The site on this Equus immunoglobulin V-set domain-containing protein posed a mixed chemical problem. Its strands exposed aromatic and aliphatic side chains among charged loops and short helices, so a minibinder had to cover a greasy surface while accommodating the charges around it.

Target sequence: MQSLSAPAHRGYVPWKGLLLISRSLPSGPNAAEGQNVILVVQNLPRNLLGYNWFKGDRPSPKTEIAHYDIDRKTLIPGLAFTGRETICPYGSLLLANVTMEYAGNYTVFVIKRRLQYEVAIAQLHVHKPVPKPSTGIVKRRKHSRYIT

Starting binder: QESFKEILKDLIEIAKVIIEAMKEFGMEFTEEEIKEWIEWLKNYLKYKFPDNPDFKKFLKSLE

Predicted starting complex, target first:
Amino acid sequence: MQSLSAPAHRGYVPWKGLLLISRSLPSGPNAAEGQNVILVVQNLPRNLLGYNWFKGDRPSPKTEIAHYDIDRKTLIPGLAFTGRETICPYGSLLLANVTMEYAGNYTVFVIKRRLQYEVAIAQLHVHKPVPKPSTGIVKRRKHSRYIT
Amino acid sequence: QESFKEILKDLIEIAKVIIEAMKEFGMEFTEEEIKEWIEWLKNYLKYKFPDNPDFKKFLKSLE
């Protein structure tokens, strides 16, 4: 299996300053099932034609979530589109109410004119929700590793 | 129909960019994947121009 995340280095830079950061909403960088996630695009170049988002690290028509046409302000669903995805105007991908199936790699192509592009890959981790406390004792250590 | 031609040109450019990027990263690119990108063009155009006469003409040109 060949992929953009494979370390088959050939002297090419796999991205040109494009940076992806996954952030769950509202609860920070980890995603539990049912949460919203945004894959944030940073260092976006100018003079863009559009964005193509793919599930996984091998872009193909079968794995395309959506294309966003910047000039026409139109999102066009791809074959992997589930209805829970939105491409924001600045290229970030919003994933609503994620499930465990949403875990894994995501690839974005930022398409520029004259066959130019930038590409980046991010990995999304999705966890089962923490079990609800029962009437039994499930104590959290509130003086956890972040406060004291 | 100018809109159709402009969008078709843009879609071809996008597919070429992605294909060339995959080749630049050393990925093997099969003839079946070329057919998949043609279907991608058709699906995008169907979504955007489902009853457009230029789209139907385009489909005939691929036969």

All structures and binding outcomes here were computed, and are plausible estimates rather than measurements. Each round edited the parent sequence, meaning the best binder so far.

## Round 1: Y44F

For Y44F, binding was expected to be weaker than the parent sequence's. In the binder's second helix, Y44 had rested against target H67 and I76. Without its hydroxyl, the binder could not be placed reliably, suggesting that a polar tip mattered here.

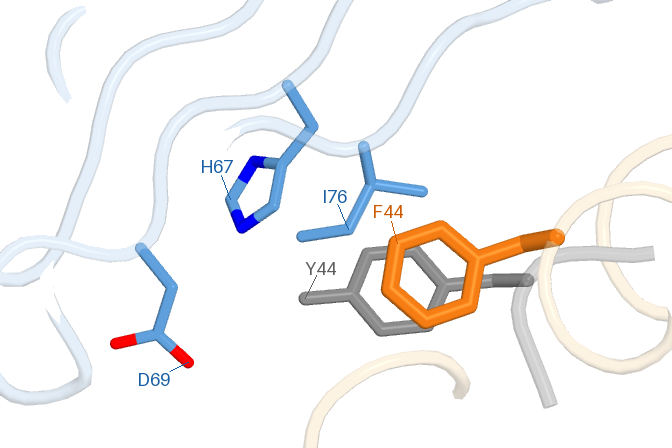
Y44F near target H67, D69 and I76, with the old side chain gray, the new one orange and target residues blue. Throughout, dashed lines are the polar contacts of just the one model drawn; some don't hold up in repeat predictions, and the text doesn't count them.

## Round 2: I7R

Put simply, I7R was predicted to make the binder stick less tightly. I7, in the first helix, had leaned on target R72. The variant's pose was uncertain, but a longer, positive side chain plausibly sat poorly beside another arginine.

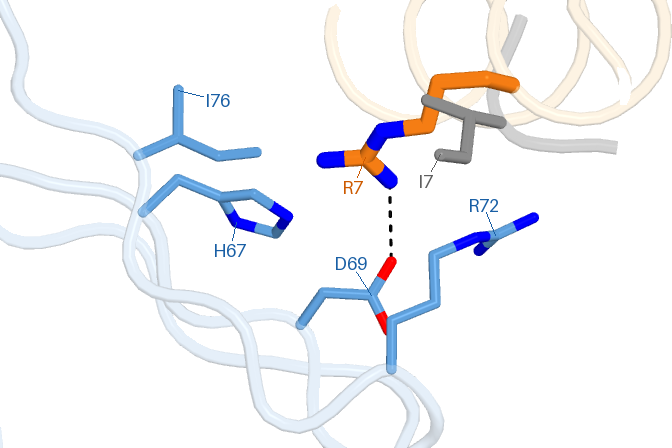
I7R with target H67, D69, R72 and I76.

## Round 3: I18V

What I18V did to modelled binding was reduce it sharply. From the first helix, I18 had reached target N52, F54 and F109. No dependable pose emerged with valine, which, being one carbon smaller, may have underfilled this largely aromatic patch.

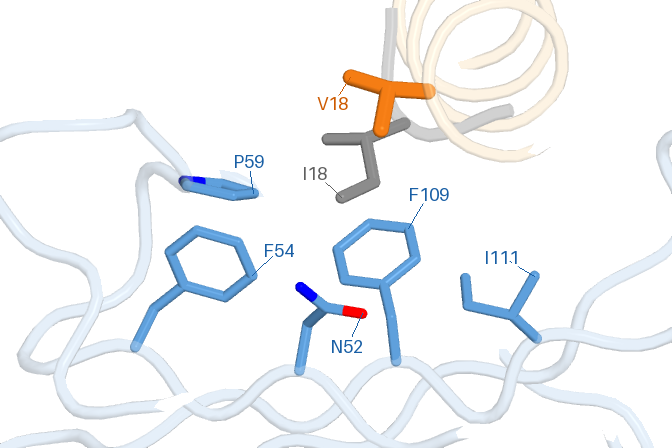
I18V overlaid on the parent pose, with target N52, F54, P59, F109 and I111.

## Round 4: G26E

In silico, the G26E variant's affinity declined. G26, in the loop between the binder's helices, had only grazed target Q2, and the variant found no convincing placement. That contact explained little; perhaps the turn needed glycine's flexibility.

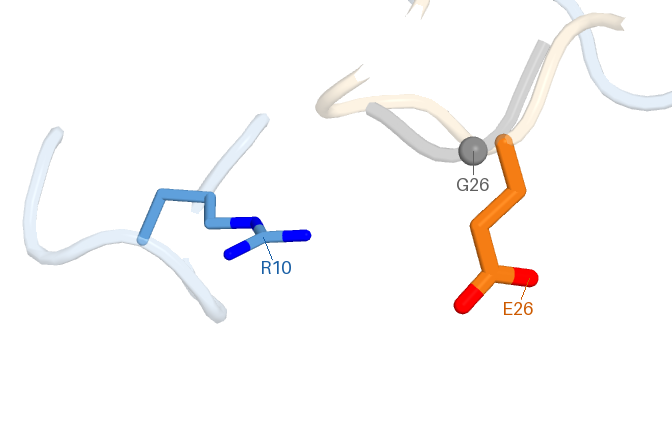
G26E beside target R10.

## Round 5: I7Y/V17W

Predicted binding for I7Y/V17W seemed far weaker than for the parent sequence. In the first helix, I7 had met target R72, while V17 nestled among target I111, L115 and Y117. The variant's position was unresolved. Crowding by the large rings was plausible, although neither edit could be blamed alone.

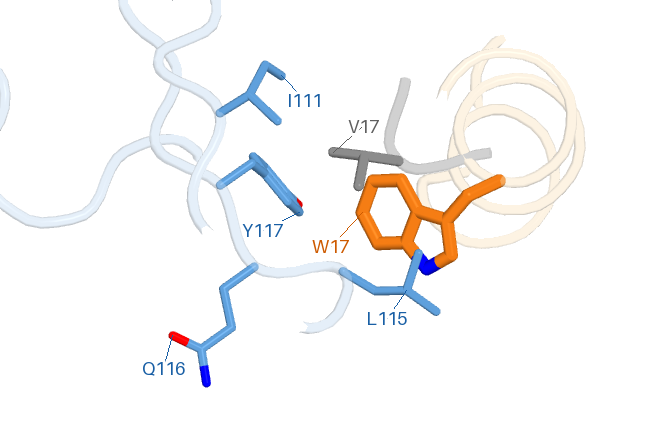
V17W overlaid on the parent pose, with target I111, L115, Q116 and Y117.

## Round 6: I7V

With I7V, binding was expected to be stronger, and the variant became the parent sequence. Valine kept the contact with target R72, while binder D10 no longer sat close to the like-charged target D69. A smaller side chain may have let these charged neighbours settle more comfortably.

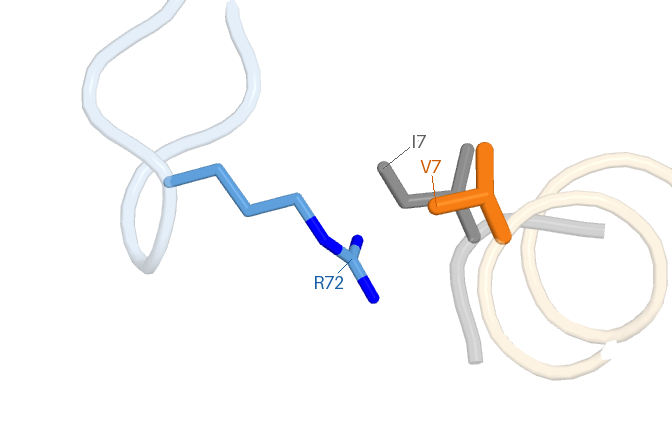
I7V beside target R72.

## Round 7: D10W

D10W loosened the predicted grip greatly. In the first helix, D10 had formed a salt bridge with target R72; tryptophan instead lay against target D69. Binder M22 and F29 gained contacts with target R58 and P59, respectively, but these apparently could not replace the lost charge pair.

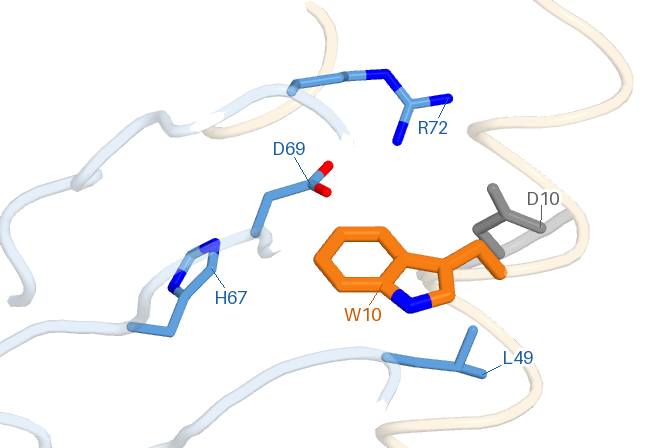
D10W among target L49, H67, D69 and R72.

## Round 8: M27F

M27F did essentially nothing to computed binding and was not kept. Both loop side chains lay against target Q2, S3 and L4, so the ring seemed to offer nothing beyond methionine.

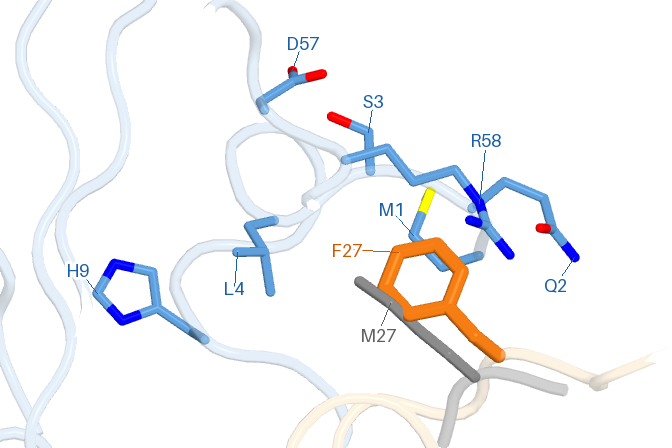
M27F with target Q2, S3, L4 and their neighbours.

## Round 9: V17T

Modelled affinity improved with V17T, which was carried forward. Threonine retained valine's contacts with target I111, L115 and Y117. Elsewhere, binder E13 stopped resting on target L115, and binder F25 lost a backbone hydrogen bond to target H9. These changes did not explain the gain, though threonine preserved the compact, branched shape while adding polarity.

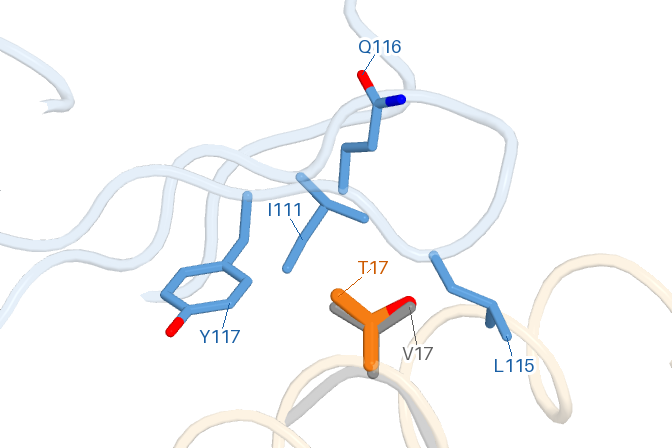
V17T among target I111, L115, Q116 and Y117.

## Round 10: E6D/E36D

Predicted binding for E6D/E36D seemed level with the parent sequence, which stayed unchanged. Position 6, in the first helix, still only brushed target R72. In the second helix, D36 kept the contacts with target P61 and K62, including the salt bridge, and binder E32 also paired with that lysine. The shorter acids appeared adequate together.

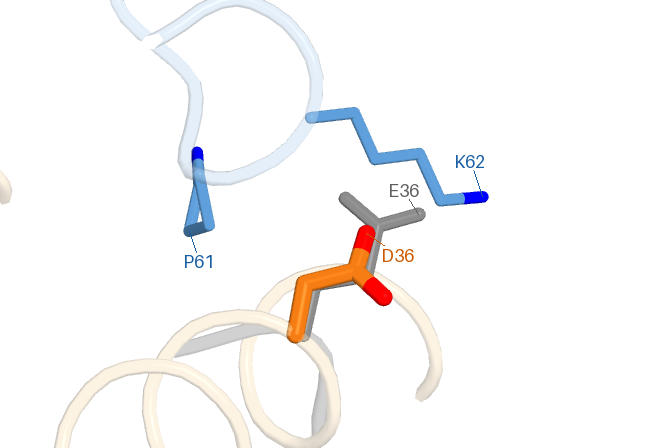
E36D beside target P61 and K62.

## Round 11: Y47F

For Y47F, expected binding was on par with the parent sequence's, and the edit was dropped. This second-helix ring stayed against target I76 but lost touch with target P77, suggesting that the hydroxyl contributed little.

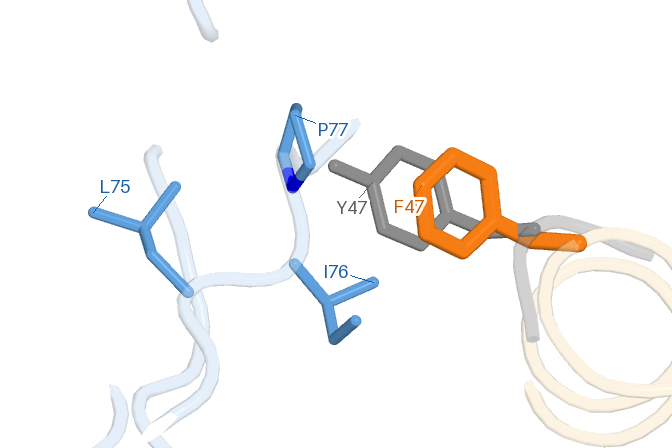
Y47F with target L75, I76 and P77.

## Round 12: F25M/K48L

F25M/K48L was predicted to make the binder stick more tightly, and both edits were kept. In the first helix, F25 had contacted target L4, Y117 and V119, whereas methionine merely skimmed target F109. In the second, K48 had scarcely reached target R72 and T74, whereas leucine settled against target I76. Binder M27 also gained contacts with target R58 and P59.

Trading a positive charge near arginine for a hydrophobic contact may have helped, as may a shift of the loop, but the edits were not tested separately.

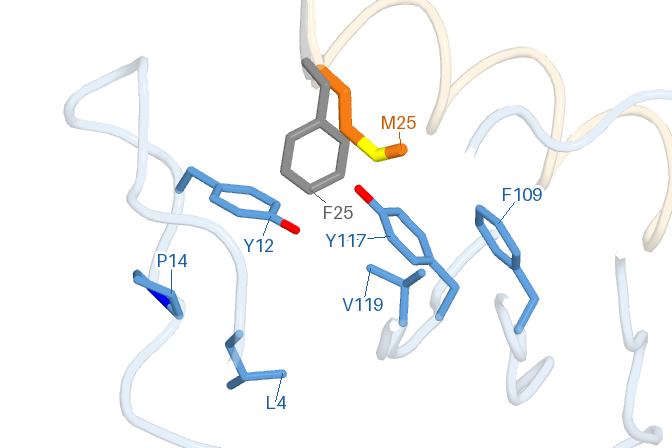
F25M with target L4, Y12, P14, F109, Y117 and V119.

## Round 13: E24D

The effect of E24D on computed binding was negligible, so E24 remained. Either acid could hydrogen-bond from the first helix to target Y117, which probably made the difference in length unimportant.

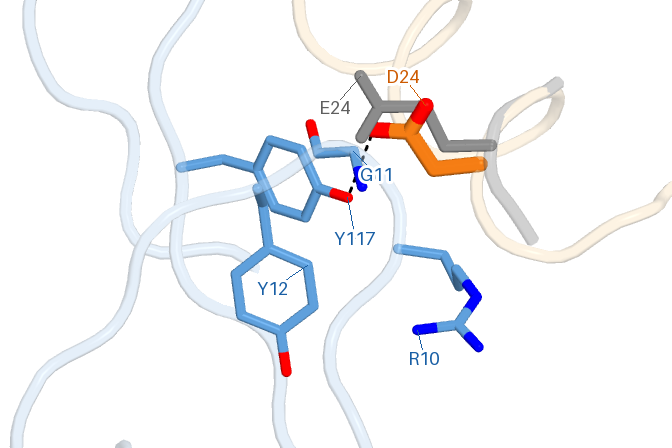
E24D near target R10, G11, Y12 and Y117.

## Round 14: E28A

In silico, the affinity of E28A roughly matched the parent sequence's, and the edit was set aside. This loop residue bonded to target R58 through its own backbone, which alanine also did. Binder E13 lost a contact with target R113 at no apparent cost.

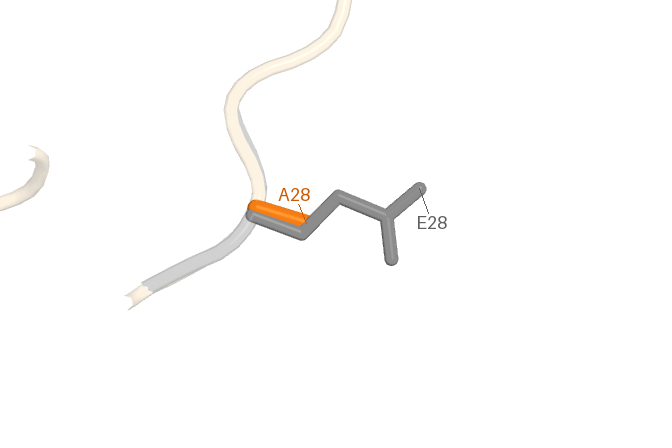
E28A, with no target residue close enough to be drawn.

## Round 15: E6K/E36N

Modelled binding for E6K/E36N seemed unchanged, and neither edit was retained. Where E6 had grazed target R72, K6 formed a salt bridge with target D71 but approached the positive target R113. Binder N36 still touched target P61 but lost both packing and charge pairing with target K62. Gains and losses may have cancelled, or each may have been small.

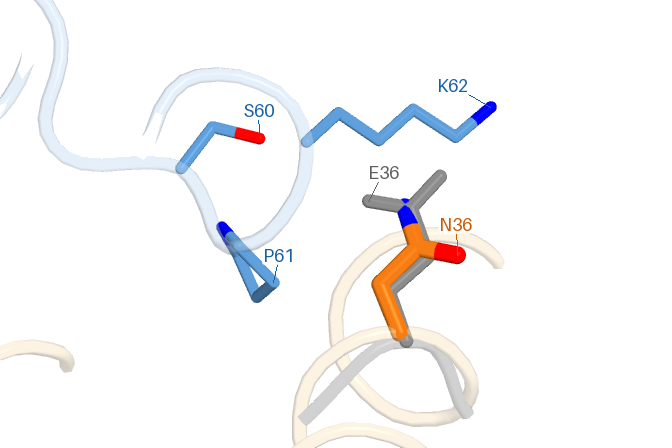
E36N beside target S60, P61 and K62.

## Round 16: Y44K

For Y44K, binding was expected to be stronger, and it became the parent sequence. By this stage, Y44 had hydrogen-bonded to target E64 besides touching target H67 and I76. Lysine gave up H67 but kept I76, formed a salt bridge with E64, and hydrogen-bonded to the target backbone at I76 and P77. Binder W40 gained packing against target E64, while binder E13 lost it against target R113.

An ammonium group can satisfy both a carboxylate and backbone carbonyls. Together with Y44F, this suggested that the position wanted a hydrogen-bond donor more than a ring.

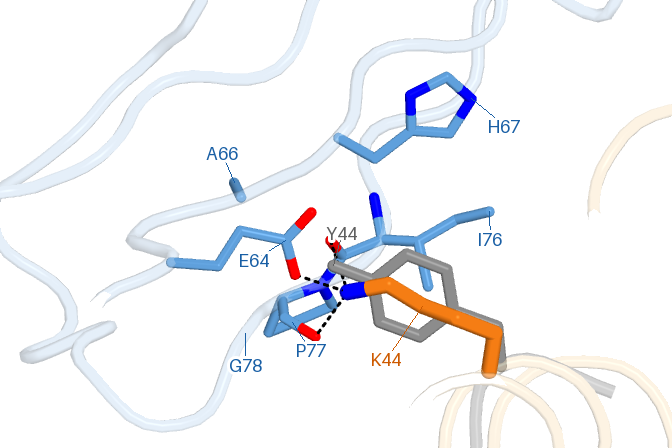
Y44K among target E64, A66, H67, I76, P77 and G78.

## Round 17: Y47F

Tried on the updated parent sequence, Y47F left the predicted grip much as before and was not adopted. This time phenylalanine kept the contacts with both target I76 and P77, again implying that the ring did the work.

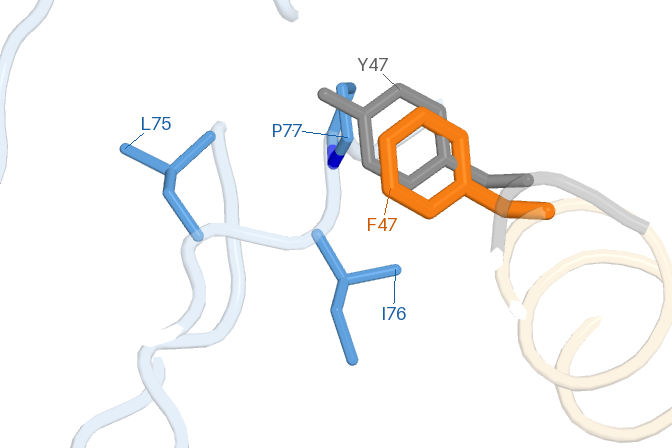
Y47F beside target L75, I76 and P77.

## The resulting binder

The best design carried I7V/V17T/F25M/Y44K/K48L. It had a confidently modelled interface and was predicted to bind far better than the start.

Final sequence: QESFKEVLKDLIEIAKTIIEAMKEMGMEFTEEEIKEWIEWLKNKLKYLFPDNPDFKKFLKSLE

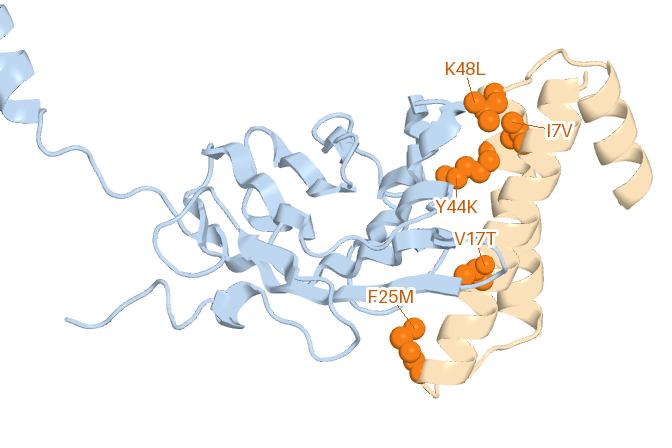
The final complex, with the target pale blue, the binder pale orange and the side chains changed from the start as orange spheres.

The predictions favored a hydrophobic centre, with binder I18 against target F54 and F109, supported by the unedited binder residues I14, A21, W37 and W40. Around it, they favored compact side chains at binder positions 7 and 17, an acid at 10 facing target R72, and lysine at 44 facing target E64 and the nearby backbone. Methionine at 25 and leucine at 48 were favored as a pair, and either ring tried at 47 served. Binder positions 6, 24, 27, 28 and 36 tolerated the edits tested.

The changes to avoid, as modelled, were shortening binder I18, replacing G26 with glutamate, removing the polar tip at 44, placing arginine at 7 or tryptophan at 10, and putting large aromatics at 7 and 17 together.